Nanobody design against a Donghicola DUF6455 protein

The target is a DUF6455 domain-containing protein from Donghicola, and the sequence shown may be just one domain of it. Its site is a mostly helical surface, together with the loop at the N-terminus.

Target sequence: MSVSERYDHHAKLVANMADTLGVDLLERMQRGELDGEDLRQMVHKCTGCTSPCDCANWLDANAQGSEVAPSYCRNADTFEQMKG

Starting nanobody (VHH): QVQLVESGGGSVQAGGSLRLSCAASGNTDSIKAVGWFRQAPGKEREGVAALDIEFHLKYYADSVKGRFTVSLDNAKNTVYLQMNSLKPEDTALYYCAASDRELLLGIDDENNYDYWGQGTQVTVSA

Predicted complex (target, then binder):
Amino acid sequence: MSVSERYDHHAKLVANMADTLGVDLLERMQRGELDGEDLRQMVHKCTGCTSPCDCANWLDANAQGSEVAPSYCRNADTFEQMKG
Amino acid sequence: QVQLVESGGGSVQAGGSLRLSCAASGNTDSIKAVGWFRQAPGKEREGVAALDIEFHLKYYADSVKGRFTVSLDNAKNTVYLQMNSLKPEDTALYYCAASDRELLLGIDDENNYDYWGQGTQVTVSA
């Protein structure tokens, strides 16, 4: 697999955030509600985040789950929309 | 060309744990998805778990959710399947498979996988 280290780091953050929020990204793709380009855009938005250390710490602190993303998450509105 | 070698299979009592390994070699940079499949005697082969490399998304069959975990060690080009709380119905030949195509849809479909290992036997006794 050939991706930049920065992209890969933020892809992991997006995946971990989805998991922490109880959002099943693959299931939403199977329903036609999300596609691969949407996921790439979410990762790119995350790479523009100025608080990646705060995000990583928040994910560690909320490993058992959370109903809402932290306010600084650039994908917070997207995740909120997916939760309904 | 990608080669896959499974290991870690064996016999265990119900409630036990095993960790399967899938070591990839060759043109591993082309791999975009890795899946674990299993085939019990007299049954069709079924998807068990899978991992998308780009997005780190994980798939699990309903029968194994909460008990099995797929993970990647990219430095070692190795994908693991941690199997906990094993049941006799988990007894099967377990295969590792890889694809050089994006499989976000159809990641559980064996027909989408291009490279296959030889399989490792898992036997769970009551």

Numbering runs sequentially along each chain and follows no antibody scheme. All structures and binding outcomes here are computational estimates, and none has been measured.

At the start, the binder's CDR1 loop makes a backbone hydrogen bond from T28 to target M1. In CDR2, I53 lies against target M1, E54 bonds with target Y7 and R40, and F55 rests on target L39, R40 and V43. Binder H56 meets target D8, A11 and K12, while L57 covers target L25 and L26. In CDR3, E102 forms a salt bridge with target R40, and L104 and L105 span target L26, M29 and Q30. Each candidate applies swaps to the baseline, the best binder so far.

1. What does T28S/L104V/I107M do to the starting design? Result: Predicted affinity rises, and this becomes the baseline. In CDR3, the shorter V104 keeps target M29 and trades L26 for Q30, to which its backbone hydrogen-bonds. The flexible M107 reaches target L26, whereas isoleucine had no lasting contact. S28 loses the bond to target M1, but F55 gains target G36 and framework N74 hydrogen-bonds to target D8. CDR3 may fit better, though no single swap can take the credit.

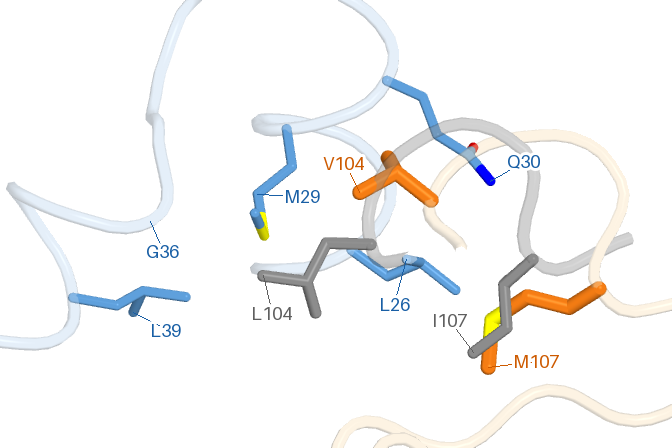
L104V and I107M near target L26, M29 and Q30, with old side chains gray, new ones orange and target residues blue. These views use one predicted model apiece and draw its polar contacts as dashes; a bond that most other predictions lack is treated as absent in the text.

2. How does I53L/Y59L/M107S, spanning CDR2 and CDR3, fare? Result: It is predicted to be very harmful, and the baseline stays. In the baseline, I53 contacts target M1, M107 contacts target L26, and Y59 grazes that same leucine. The candidate cannot be placed reliably, so its contacts are unknown. A small, polar serine is plausibly a poor substitute for methionine against a leucine.

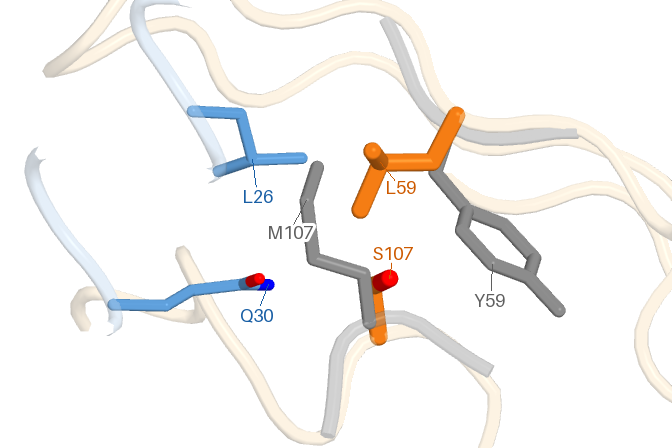
Y59L and M107S overlaid on the baseline pose, near target L26 and Q30.

3. What follows from D29N/I53M/L105T, a swap in each CDR? Result: The modelled interaction gets much weaker, so none is kept. Baseline D29 hydrogen-bonds with target M1 and S2, I53 lies against target M1, and L105 against target Q30. Both ends of the interface change together, and without a dependable model of the complex the cause stays open.

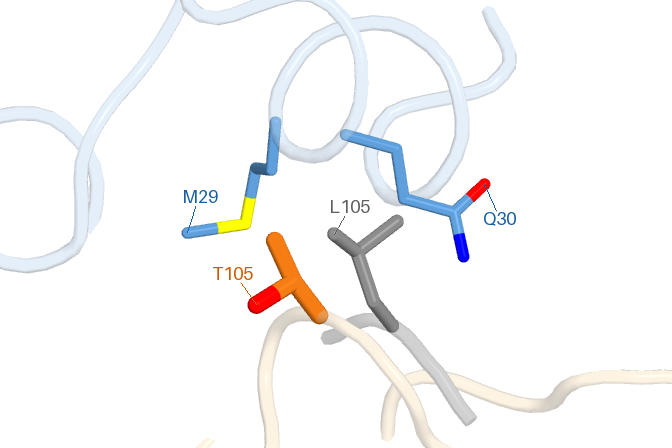
L105T beside target M29 and Q30.

4. How does D29N/K32Q/E102M, in CDR1 and CDR3, compare? Result: Predicted affinity falls sharply, and the candidate is dropped. Its placement is uncertain, but methionine cannot reproduce the salt bridge from E102 to target R40. That is only one possible cause, since D29 also engages the target's N-terminus in the baseline. Binder K32 has no stable partner on the target.

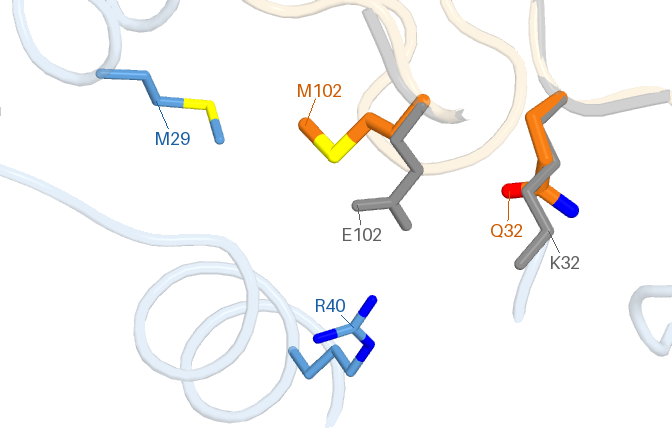
E102M and K32Q overlaid on the baseline pose, with target M29 and R40.

5. What happens with D29N/K32Q/I53M, in CDR1 and CDR2? Result: There is a large predicted loss, and the baseline stands. Binder D29 and I53 both contact the target's N-terminal loop before the swaps, and no reliable binding geometry emerges afterward. The changes are chemically modest, and the contacts do not explain so steep a drop.

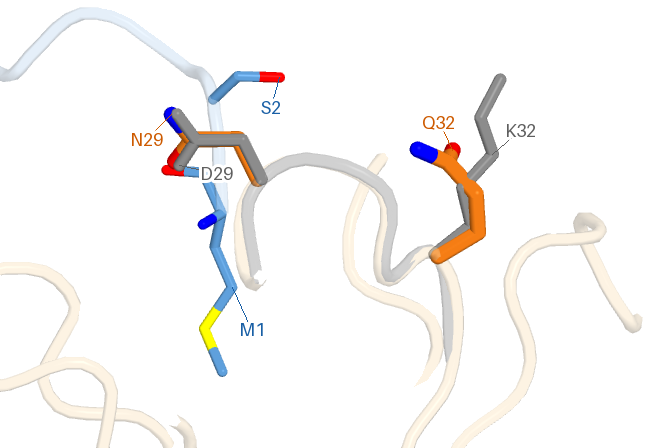
D29N and K32Q overlaid on the baseline pose, with target M1 and S2.

6. What is the effect of K32Q/D100K/E102M? Result: The set is predicted to be severely damaging and is discarded. Neither K32 nor D100 steadily contacts the target in the baseline, while E102 pairs with target R40. The new complex is unresolved. Removing acidic groups and adding a lysine makes CDR3 more positive, which may be unfavorable near that arginine.

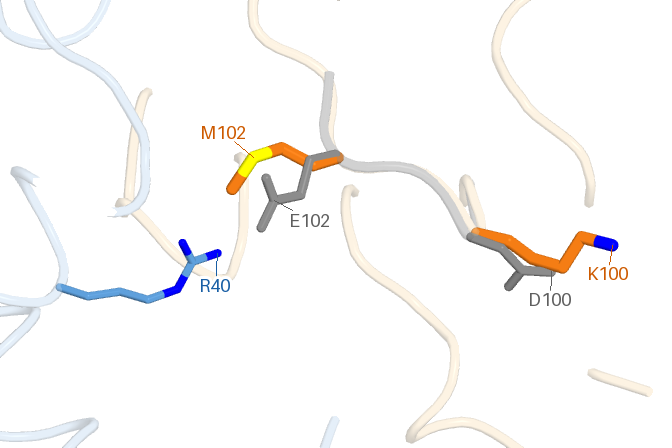
E102M and D100K overlaid on the baseline pose, with target R40.

7. Where does R101D/V104K/L105T, all in CDR3, lead? Result: The modelled interaction becomes far weaker, leaving the baseline in place. Binder R101 has no steady contact to lose, but V104 and L105 cover the target's M29 and Q30 patch. The candidate finds no convincing position. Burying a charged lysine against methionine could be costly, as could the charge reversal within the loop.

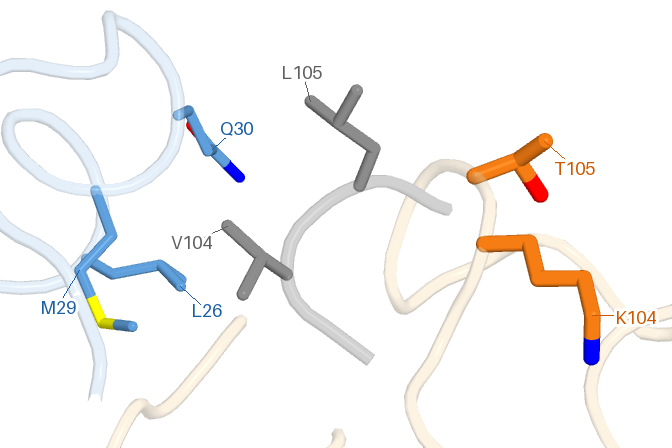
V104K and L105T overlaid on the baseline pose, near target L26, M29 and Q30.

8. What comes of S28V/V104L/L105T? Result: It is predicted to be harmless but no real advance, so the baseline is retained. V28, like serine, only brushes target M1. L104 holds target M29 but gives up Q30, while T105 touches both. Binder F55 loses target G36, and N74 loses its bond to target D8. Compact, uncharged CDR3 side chains seem able to share this patch in different ways.

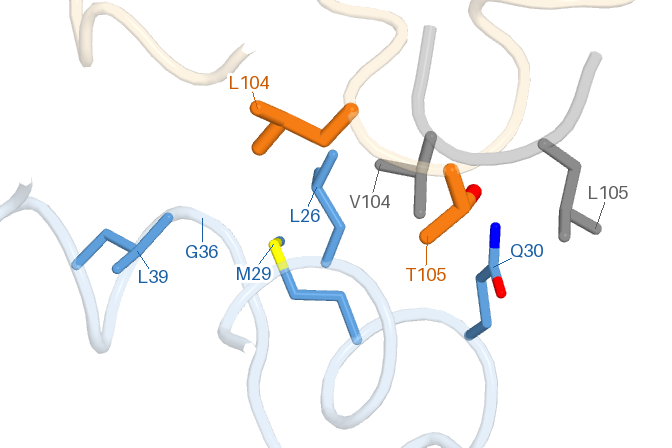
V104L and L105T beside target L26, M29 and Q30.

9. How does CDR3 respond to E102M/V104F/L105T? Result: Predicted affinity drops steeply, and the swaps are set aside. No trustworthy arrangement is found. The acid that pairs with target R40 is gone, and a bulky ring replaces the valine against target M29 and Q30. Either could matter, while L105T is a less likely cause because candidate 8 accommodates it.

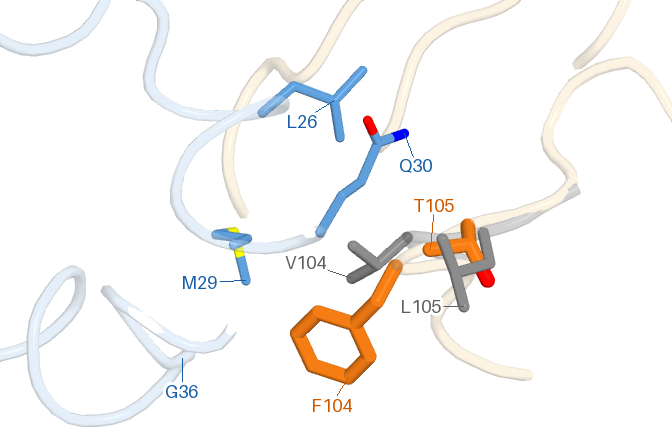
V104F and L105T overlaid on the baseline pose, near target M29, Q30 and G36.

10. What does D52I in CDR2 do alone? Result: It is predicted to be helpful and joins the baseline. The aspartate has no stable target contact, and the isoleucine only skims target L26, while F55 loses touch with target V43. Direct contacts therefore explain little. A nonpolar side chain may suit the edge of this hydrophobic patch, or may support the shape of CDR2.

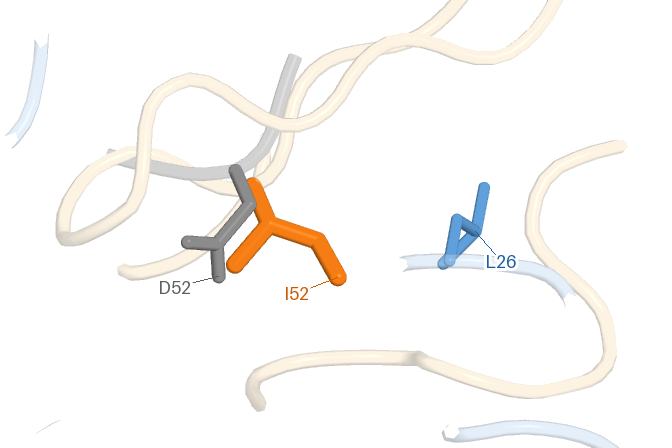
D52I beside target L26.

11. How does D29N/K32Q/I53M fare on the present baseline? Result: It brings a predicted gain and is carried forward. N29 rests against target S2, replacing the aspartate's hydrogen bond to the target M1 backbone. M53 keeps contact with target M1, which E54 now touches too, and Q32 remains unengaged. These are the swaps of candidate 5, and the only difference is D52I, so their value evidently depends on binder position 52.

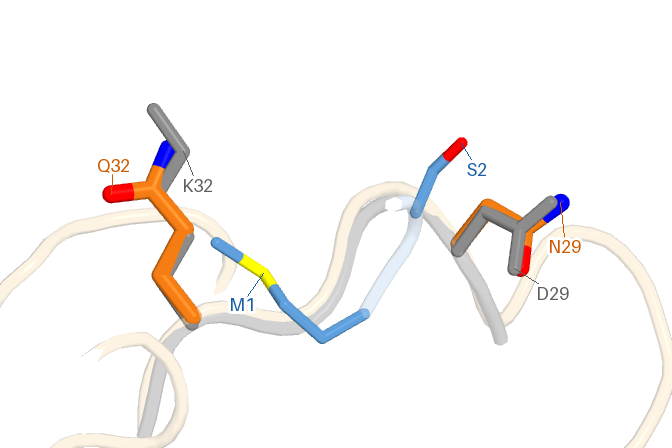
D29N and K32Q with target M1 and S2.

12. What is the outcome of E54P/K58E/L105N, in CDR2 and CDR3? Result: The combination is predicted to be highly damaging and is not adopted. Baseline E54 hydrogen-bonds to target Y7 and forms a salt bridge with target R40. Proline can do neither and also constrains the backbone. It is a likely cause, but the complex cannot be modelled reliably, and the swaps also alter K58, near target L26, and L105, against target Q30.

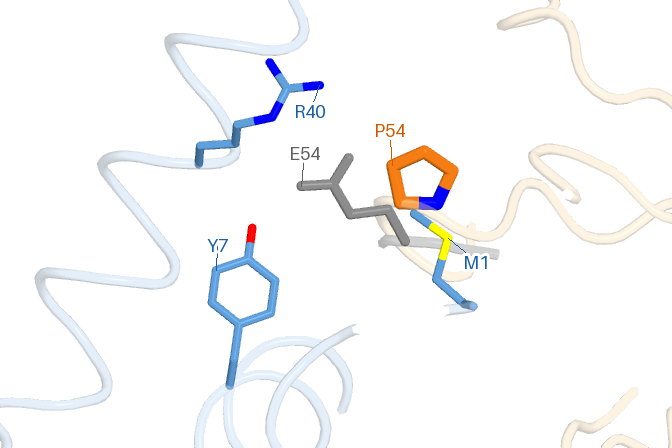
E54P overlaid on the baseline pose, with target M1, Y7 and R40.

13. What does H56K in CDR2 change? Result: The modelled interaction gets much weaker, so histidine stays. H56 hydrogen-bonds to target D8 and lies against target A11 and K12. Lysine forms a salt bridge with target D8 and still touches K12, but leaves A11. Binder N29, E54 and N74 also lose packing. The compact ring probably fits this helix better than a long cation beside a target lysine, despite the new salt bridge.

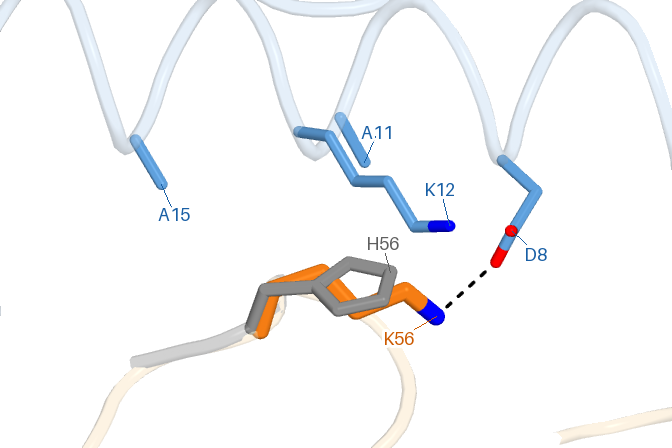
H56K among target D8, A11, K12 and A15.

14. How does N29D/L105T/M107I compare? Result: Predicted affinity falls, and the baseline holds. D29 loses the contact with target S2, T105 keeps target Q30, and I107 engages target Q30 in place of L26. The binder backbone at 106 and 107 hydrogen-bonds to target Q30, and I52 settles against target L26 and M29, yet M53 and E54 release target M1. The added helix contacts apparently fail to offset those lost at the N-terminus.

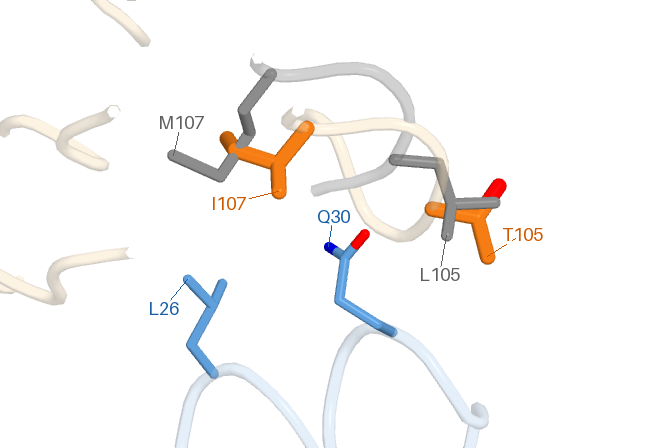
M107I and L105T beside target L26 and Q30.

15. What happens with I52Q in CDR2? Result: A large predicted loss follows, and isoleucine is kept. Glutamine gives up the faint contact with target L26, and framework N74 no longer rests against target D8. Such small changes hardly explain the outcome. Since aspartate and glutamine both trail isoleucine, the position seems to favor hydrophobicity or branched shape, beyond mere absence of charge.

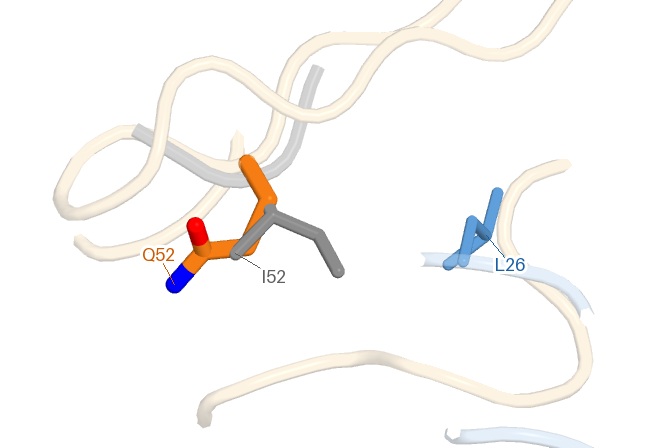
I52Q beside target L26.

16. What follows from F55Y/Y59F/V104A, in CDR2 and CDR3? Result: It is predicted to be very harmful, and the baseline is unchanged. Before the swaps, F55 sits on target G36, L39 and R40, Y59 grazes target L26, and V104 meets target M29 and Q30. The candidate's placement is uncertain. Tyrosine's hydroxyl may be hard to bury and alanine may leave a gap, but neither is tested alone.

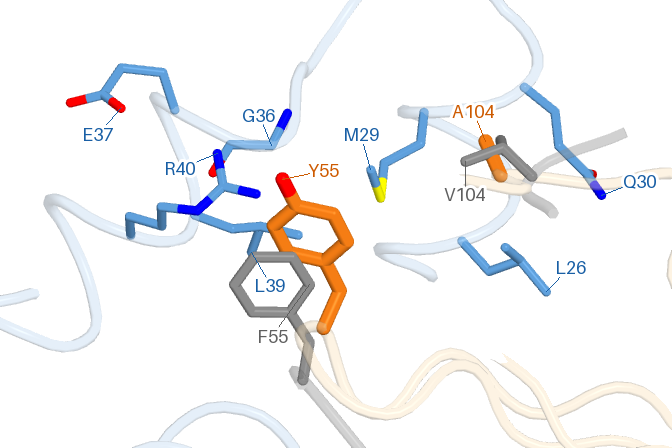
F55Y and V104A overlaid on the baseline pose, near target M29, Q30, G36, L39 and R40.

The best design overall is candidate 11, which carries T28S/D29N/K32Q/D52I/I53M/L104V/I107M. Its interface is modelled with confidence, and its predicted interaction is far stronger than that of the start.

Final nanobody: QVQLVESGGGSVQAGGSLRLSCAASGNSNSIQAVGWFRQAPGKEREGVAALIMEFHLKYYADSVKGRFTVSLDNAKNTVYLQMNSLKPEDTALYYCAASDRELVLGMDDENNYDYWGQGTQVTVSA

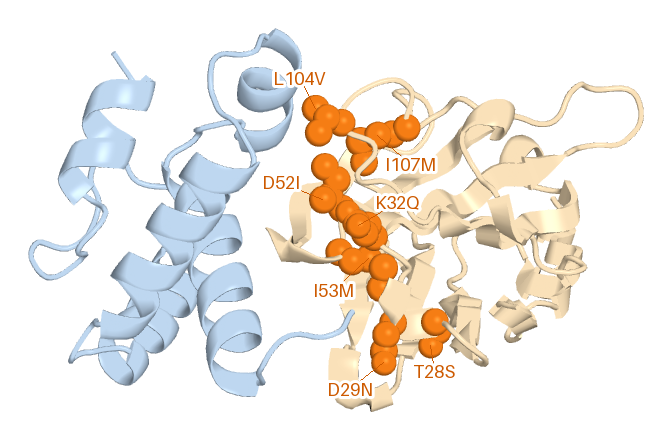
The whole final complex, with the target pale blue, the binder pale orange and side chains that differ from the start as orange spheres.

For this target, the predictions favor an interface centered on CDR2. It has an acid at binder position 54 for target Y7 and R40, a nonpolar ring at 55 for target G36, L39 and R40, histidine at 56 for target D8, A11 and K12, and leucine at 57 for target L25. Framework N74 adds a hydrogen bond to target D8. Single swaps support H56 and a hydrophobic I52, while the other preferences are inferred from contacts or grouped swaps.

On the flanks, the predictions favor medium-sized, uncharged side chains at binder positions 104 and 105 against target M29 and Q30, and methionine at 107 against target L26. Binder N29 and M53, introduced with Q32, suit the target's N-terminus once I52 is present. The predictions argue against aspartate or glutamine at 52 and lysine at 56. More tentatively, they disfavor proline at 54, tyrosine at 55, losing the acid at 102, and charged, aromatic or very small side chains at 104.